# Mutating a minibinder against a bacterial kinase

The target, a kinase from the Terrabacteria group: MNTPKLIIVSGLPGSGKSTVAEGLAKNLSIPVLSVDPIESAILLSGIKRSFETGLAAYEVAEALASEQLKCGLSVIIDAVNPVQEARDMWNNLARKQTVPLIIIECVIDRELHRERLEARVRNMHGIPEVTWEDVENRRKEYAPWKEERFVLDTTNPHEQNMQQALAYIQLKEQAV

The starting design, a 66-residue minibinder: MYSRRQLRAMARLYRRVKRAERRLRRNGPRRDPAEFYRQQAFLSLVADVSERYLRRGGIDPAEVLR

Co-folded model of the target and the binder:
């Protein structure tokens, strides 16, 4: 019998976090709640993108995750989590639900990061494609993580990334 | 434990959503029914999210609309 867990996959835009989150979802049969698609759906309301629409997307993801955890189901969050306030939302949720919090921070070699970002097209309603300048600006504002986490270097091949991420999750489950 | 900044942001969103809902009702579905029902569904979601956030933060949503 597995205790439900809250898994956070984070990193800068273009760091490979969504690819890692999708791989974990498939390997573990756990749903992913991705903040950017949620914000894009919010923008279908006709409300223009702003700080508050981003905050609303995090709030939607938290509410959905809370309901999954209450049902005894694990969930993966795919989000940038650039500031401590966003990270505290997940800390508080895990504490409130009395479930393990497992954090994977995706990092990537700078040159490969730029290559992947510039080749990427997401076509999300209301959300402009992210430029390299946007990423560099976000990097300057990206707060250091205070929480225990696994730093996953997505420069490595995808299969190696999956093996490492799954091993960390298993390790954290056993420590509970 | 909602920050004042976050609560102000949700209050702004709630007001924007309520204005948009009123505009949508006034215009109706006739011009573009598919767009009308899509906007209605997503506005309802955003209203619920922002309202819930305000209540959890101790703010009465009715006070925000004044």
């Amino acid at each position: 019998m597995n205790t439900p867990k809250l898994i956070i996959v984070s990193g800068l835009p273009g760091s490979g976090k969504s690819t890692v989150a999708e791989g974990l979802a498939k390997n573990l049969s756990i749903p992913v709640l991705s903040v950017d698609p949620i914000e894009s759906a919010i923008l279908l309301s006709g409300i223009k993108r702003s700080f508050e629409t981003g905050l609303a997307a995090y709030e939607v993801a938290e509410a959905l995750a809370s309901e999954q955890l209450k049902c005894g189901l694990s969930v993966i969050i795919d989000a940038v989590n650039p500031v401590q306030e966003a990270r505290d939302m997940w800390n508080n949720l895990a504490r409130k639900q009395t479930v393990p919090l497992i954090i994977i921070e995706c990092v990537i070699d700078r040159e490969l990061h730029r290559e992947r970002l510039e080749a990427r097209v997401r076509n999300m309603h209301g959300i402009p494609e992210v430029t390299w300048e946007d990423v560099e600006n976000r990097r300057k504002e990206y707060a250091p993580w205070k929480e225990e986490r696994f730093v996953l270097d997505t420069t490595n091949p995808h299969e190696q990334n999956m093996q490492q991420a799954l091993a960390y999750i298993q390790l954290k489950e056993q420590a509970v | 434990m909602y920050s004042r900044r976050q609560l102000r942001a949700m209050a702004r969103l709630y007001r924007r959503v309520k204005r948009a809902e009123r505009r949508l009702r006034r215009n109706g579905p006739r011009r573009d029914p598919a767009e009308f029902y899509r906007q209605q569904a997503f506005l309802s979601l955003v209203a619920d999210v922002s309202e819930r956030y305000l209540r959890r933060g101790g703010i009465d949503p009715a006070e925000v609309l004044r």

The site is mostly helical. On the target, the hydrophobic residues Ile42, Phe51, Leu55, Ala56 and Val60, with Ile47 from a loop, lie among the acidic Glu52, Glu59, Glu62 and Glu85. The binder covers this surface with two helices.

All structures and outcomes here are computed predictions, and no binding has been measured. Each trial mutates the running best, initially the starting design, and is compared with it. Mutations carry forward only when the variant ranks better.

## The two helices and their connecting loop

Trial 1. What happens with phenylalanine in place of Met10 and isoleucine in place of Phe42? Met10, in helix 1, touches target Glu52, Leu55 and Ala56; Phe42, in helix 2, meets target Ala41, Leu44 and Ser45.

Result: The variant ranks worse and cannot be placed reliably on the target. Both positions stay hydrophobic, so shape may matter at either one.

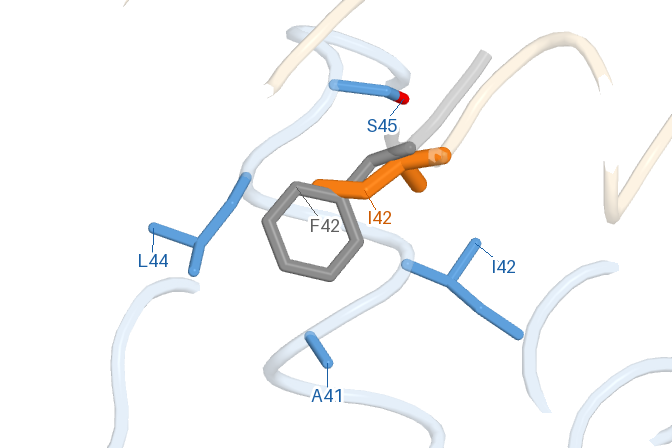
Isoleucine (orange) in place of Phe42 (gray), with target Ala41, Ile42, Leu44 and Ser45 (blue). In every panel, a dashed line is a polar contact in that particular model; the text counts only contacts that most of the models share.

Trial 2. What does tyrosine in place of Arg31 do? This loop arginine has no consistent contact with the target.

Result: Predicted binding is about unchanged, although the variant's placement is uncertain, and the mutation is dropped. The position is probably too remote to matter much.

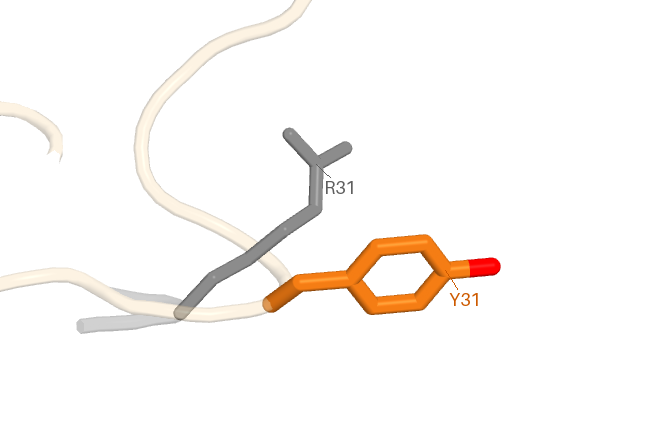
Tyrosine in place of Arg31, with no target residue near enough to draw.

Trial 3. How does glutamate in place of Leu43 fare? This helix 2 leucine rests against target Ser45 and Ile47.

Result: The modelled interface deteriorates, with no dependable binding arrangement. Burying a charge beside target Ile47 is a likely cost.

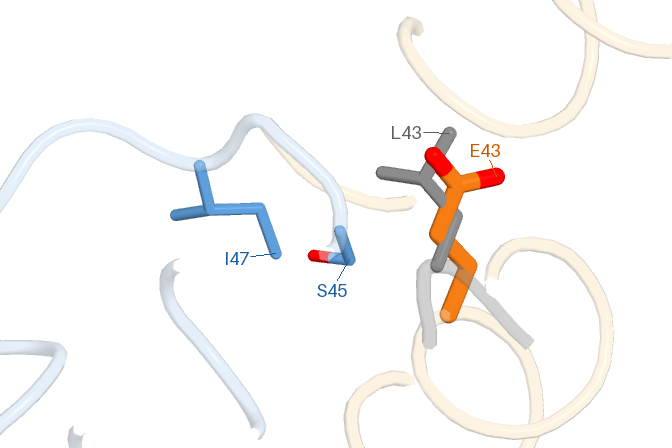
Glutamate in place of Leu43, beside target Ser45 and Ile47.

Trial 4. What follows from aspartate in place of Gln6 and isoleucine in place of Leu13, both in helix 1? Gln6 touches target Leu55 and Glu85, while Leu13 touches target Glu52.

Result: The predicted effect is negative, and the new contacts are uncertain. Aspartate may repel target Glu85, but this trial cannot separate the mutations.

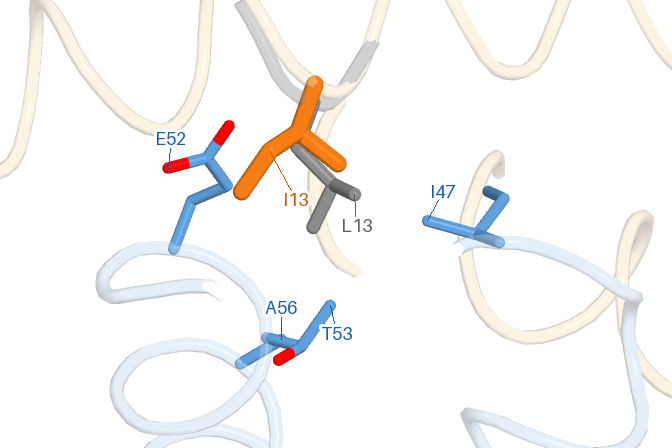
Isoleucine in place of Leu13, overlaid on the earlier design's pose, with target Ile47, Glu52, Thr53 and Ala56.

Trial 5. What about aspartate in place of Tyr53? This helix 2 tyrosine lies against target Glu59.

Result: Predicted binding is reduced, and no reliable complex emerges. Aspartate removes a broad packing surface and probably brings like charges together.

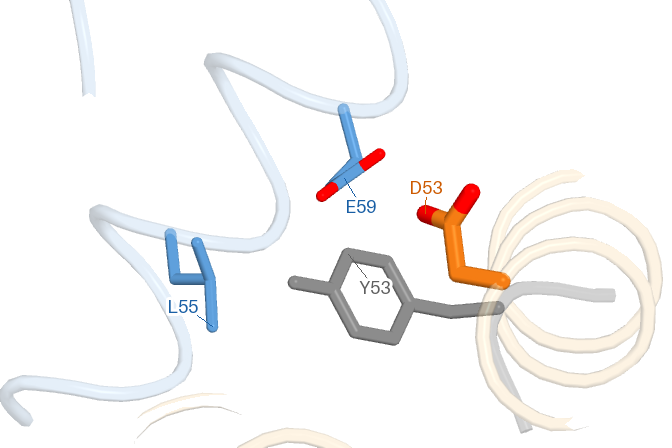
Aspartate in place of Tyr53, near target Leu55 and Glu59.

## Around target Phe51, Ile42 and Glu85

Trial 6. What is the effect of tyrosine in place of Ala9? This helix 1 alanine sits against target Phe51 and Glu52.

Result: The design ranks worse, with its position on the target unresolved. A ring may be too bulky where a methyl group allows the helix to approach closely.

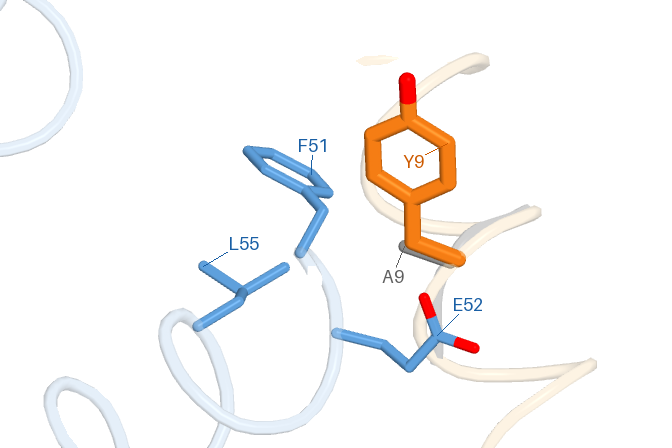
Tyrosine in place of Ala9, overlaid on the earlier design's pose, with target Phe51, Glu52 and Leu55.

Trial 7. How does alanine in place of Val46 fare? The valine, in helix 2, contacts target Ile42.

Result: The modelled interface deteriorates, and the binder's placement becomes unreliable. Alanine is probably too short to maintain this hydrophobic contact.

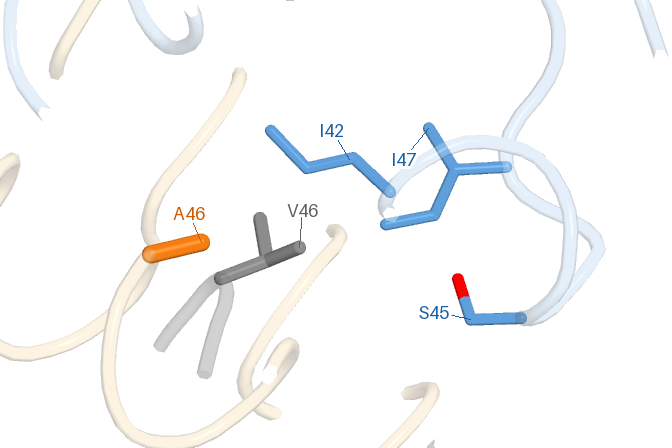
Alanine in place of Val46, near target Ile42, Ser45 and Ile47.

Trial 8. What happens with methionine in place of Ala9 and lysine in place of Leu13? Both original residues touch target Glu52, and Ala9 also meets target Phe51.

Result: Predicted binding is reduced, so the starting design remains the running best. No trustworthy contacts emerge; crowding at position 9 or a partly buried charge at position 13 could be responsible.

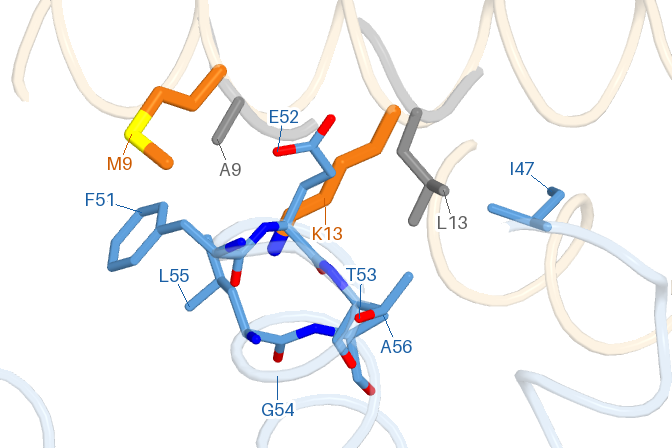
Methionine in place of Ala9 and lysine in place of Leu13, overlaid on the earlier design's pose, near target Ile47, Phe51, Glu52 and Ala56.

Trial 9. What does arginine in place of Gln6 do? The glutamine lies against target Leu55 and Glu85.

Result: Predicted binding is improved, and Arg6 enters the running best. It keeps the same partners, while binder Arg38 loses target Leu44 and binder Val49 loses target Glu59. Attraction to target Glu85 may explain the gain, although no salt bridge is modelled.

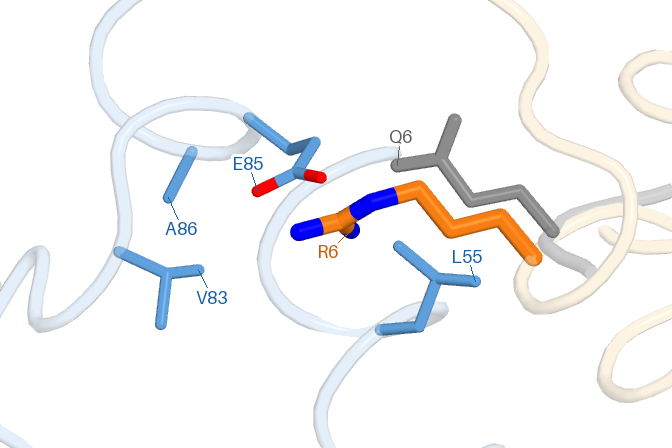
Arginine in place of Gln6, with target Leu55, Val83, Glu85 and Ala86.

## The patch between target Ile47 and Ala56

Trial 10. What follows from phenylalanine in place of Leu13 and alanine in place of Gln39? Leu13 contacts target Glu52, while Gln39, in helix 2, only grazes target Leu44 and Ser45.

Result: The variant ranks far worse. Phe13 reaches target Ile42, Ile47, Glu52, Thr53 and Ala56, and Ala39 meets target Ser45. Among other shifts, binder Met10 loses target Glu52 and Ala56. The contacts do not explain the drop, though the rigid ring may fit awkwardly.

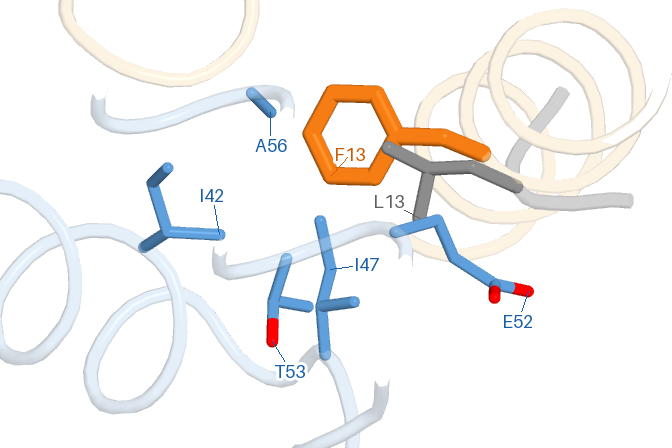
Phenylalanine in place of Leu13, among target Ile42, Ile47, Glu52, Thr53 and Ala56.

Trial 11. What if phenylalanine in place of Leu13 comes with tryptophan in place of Leu43? Leu13 touches target Glu52, and Leu43 touches target Ser45 and Ile47.

Result: The predicted effect is strongly negative, and the binder finds no convincing placement. The large rings may crowd the region around target Ile47, but neither mutation is tested alone.

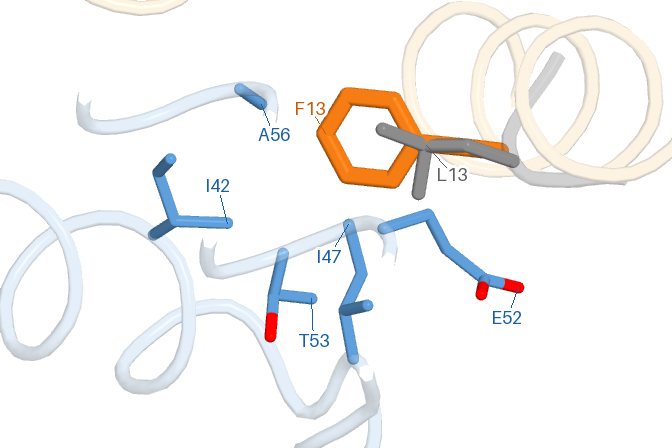
Phenylalanine in place of Leu13, with target Ile42, Ile47, Glu52, Thr53 and Ala56.

Trial 12. How does isoleucine in place of Leu13 fare on its own? The leucine's partner is target Glu52.

Result: The modelled interface improves, and Ile13 is kept. It adds target Ile47, Thr53 and Ala56 to that contact. Neighbours adjust too: binder Met10 trades target Glu52 and Ala56 for Glu59, and binder Phe42 trades target Leu44 for Ile42. Isoleucine seems to fill the patch without a ring's bulk. This also points to Asp6 as the likelier problem in trial 4.

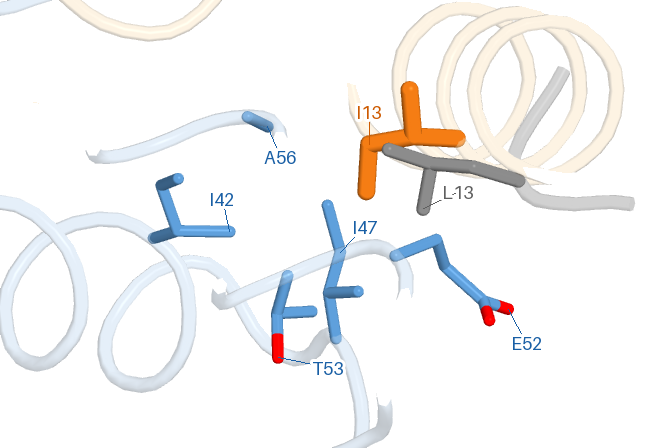
Isoleucine in place of Leu13, among target Ile42, Ile47, Glu52, Thr53 and Ala56.

## The face of helix 1 and the near end of helix 2

Trial 13. What happens with leucine in place of Arg16 and tyrosine in place of Phe42? Arg16, in helix 1, touches target Ile47, hydrogen bonds to target Ser50 and the Lys48 backbone, and forms a salt bridge with target Glu52. Phe42 contacts target Ala41 and Ile42.

Result: Predicted binding is essentially unchanged, and neither mutation is kept. Leu16 retains only target Ile47, while Tyr42 meets target Ile38 and Ala41. Binder Arg23 and Gln39 gain hydrogen bonds to the target backbone at Ser45 and Ala41, respectively. Either Arg16's polar contacts contribute little, or the other changes offset their loss.

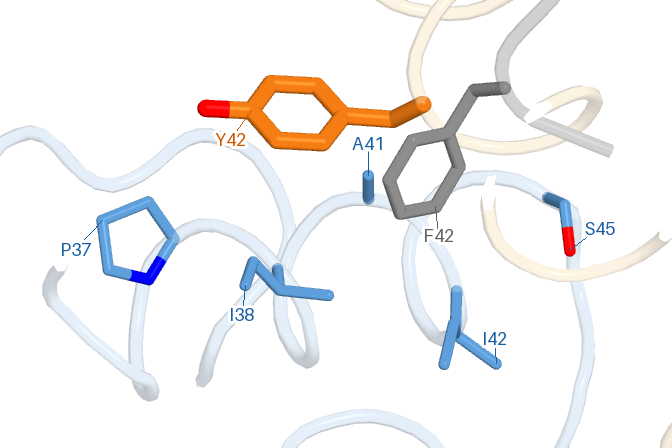
Tyrosine in place of Phe42, with target Pro37, Ile38, Ala41, Ile42 and Ser45.

Trial 14. What about arginine in place of Ala9, which touches target Phe51 and Glu52?

Result: The modelled interface deteriorates sharply, leaving no reliable arrangement. As with tyrosine here, size is the likely problem, apparently outweighing any attraction to target Glu52.

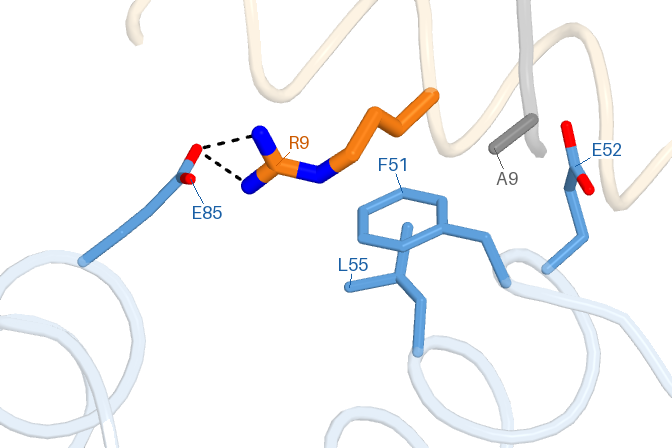
Arginine in place of Ala9, near target Phe51, Glu52, Leu55 and Glu85.

Trial 15. What do glutamine in place of Arg16 and glutamate in place of Ala34 do? Arg16 engages target Ile47, Lys48, Ser50 and Glu52; Ala34, in helix 2, has no lasting target contact.

Result: The design ranks better, and both mutations carry forward. Gln16 keeps target Ile47 but loses arginine's polar contacts, and Glu34 stays off the interface. The contacts do not explain the gain, and neither mutation can take sole credit.

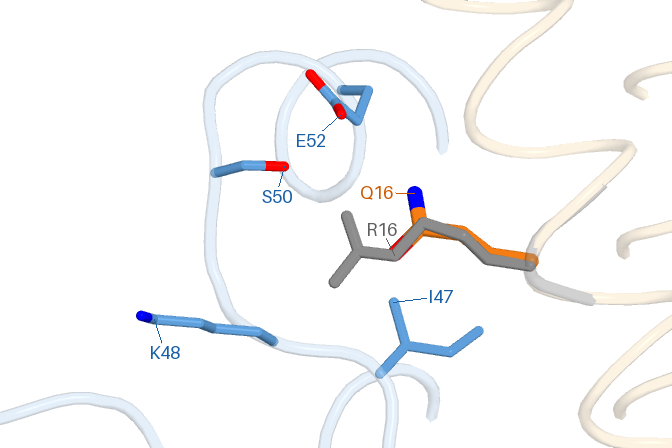
Glutamine in place of Arg16, with target Ile47, Lys48, Ser50 and Glu52.

Trial 16. How do proline in place of Ala9 and tyrosine in place of Gln16 fare? Ala9 meets target Phe51 and Glu52, and Gln16 meets target Ile47.

Result: Predicted binding is greatly reduced, and the complex is poorly defined. Proline lacks the backbone hydrogen needed for helical hydrogen bonding and may distort helix 1, though tyrosine could also contribute.

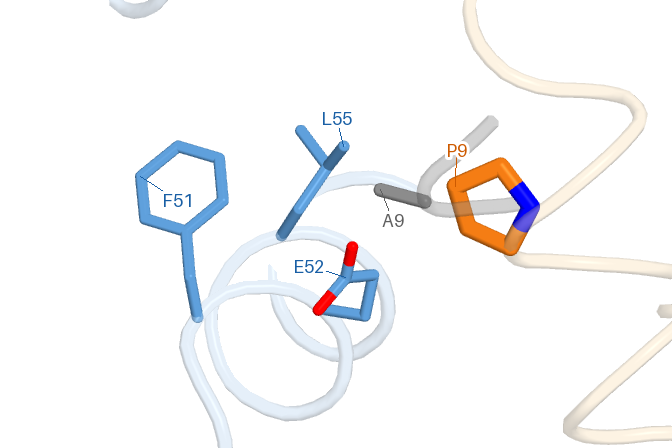
Proline in place of Ala9, beside target Phe51, Glu52 and Leu55.

Trial 17. What follows from methionine in place of Ile13 and lysine in place of Arg38? Ile13 touches target Ile47, Glu52, Thr53 and Ala56, while Arg38, in helix 2, now has no regular partner on the target.

Result: The predicted effect is positive, and both join the running best. Met13 keeps the same partners, Lys38 gains none, and binder Met10 loses target Glu59. Flexible methionine may fit the patch more comfortably, but the contacts do not establish this, and Lys38 may contribute.

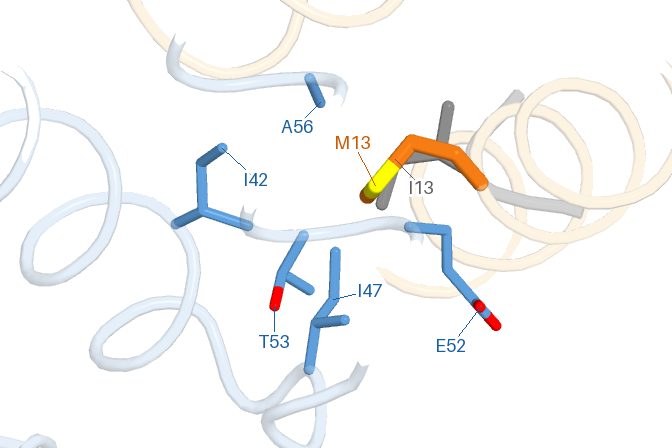
Methionine in place of Ile13, among target Ile42, Ile47, Glu52, Thr53 and Ala56.

Trial 18. What does aspartate in place of Arg6 do? The arginine rests against target Leu55 and Glu85.

Result: The variant ranks worse, so Arg6 stays. Asp6 holds target Leu55 but loses Glu85, plausibly because it is shorter and shares that glutamate's charge.

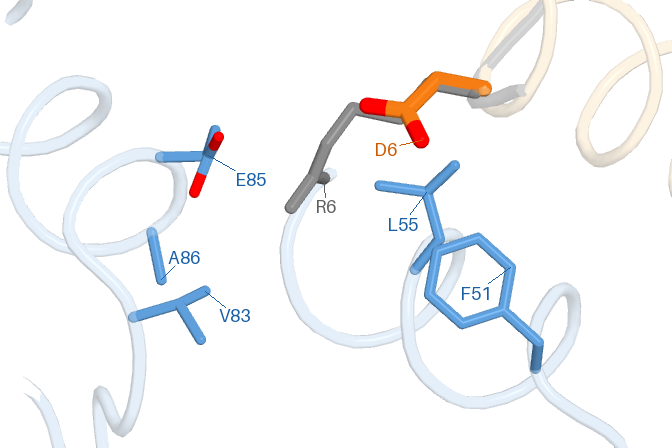
Aspartate in place of Arg6, with target Phe51, Leu55, Val83, Glu85 and Ala86.

## The whole interface

The overall best is the design from trial 17: MYSRRRLRAMARMYRQVKRAERRLRRNGPRRDPEEFYKQQAFLSLVADVSERYLRRGGIDPAEVLR

It carries Arg6, Met13, Gln16, Glu34 and Lys38, ranks far better than the start, and has a confidently predicted interface.

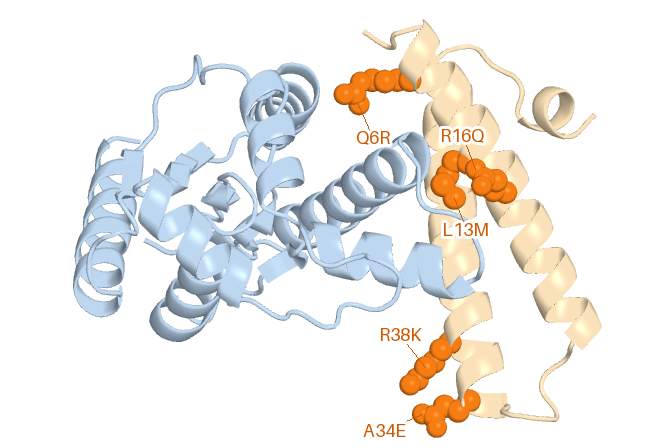
The final complex, with the target pale blue, the binder pale orange, and side chains that differ from the start as orange spheres.

On helix 1, the predictions favor arginine at position 6, beside target Leu55 and Glu85, and a small alanine at position 9, against target Phe51 and Glu52. At position 13 they favor a medium-sized hydrophobic side chain, isoleucine or methionine, reaching target Ile47 and Ala56. Position 16 need not be charged: in the final model, Gln16 touches target Ile47 and hydrogen bonds to target Glu52, which also forms a salt bridge with binder Arg12.

On helix 2, they favor keeping hydrophobic Leu43 by target Ser45, Val46 against target Ile42, and aromatic Tyr53 against target Glu59. Binder Met10, Phe42 and Val49 add further packing across the two helices, though none is tested alone.

The predictions argue against acidic residues at binder positions 6, 43 and 53, large residues at 9, and shrinking Val46. Proline at 9 and phenylalanine at 13 are also suspect, on evidence from paired mutations only. Across this site, matching size and charge appears to count for more than simply adding contacts.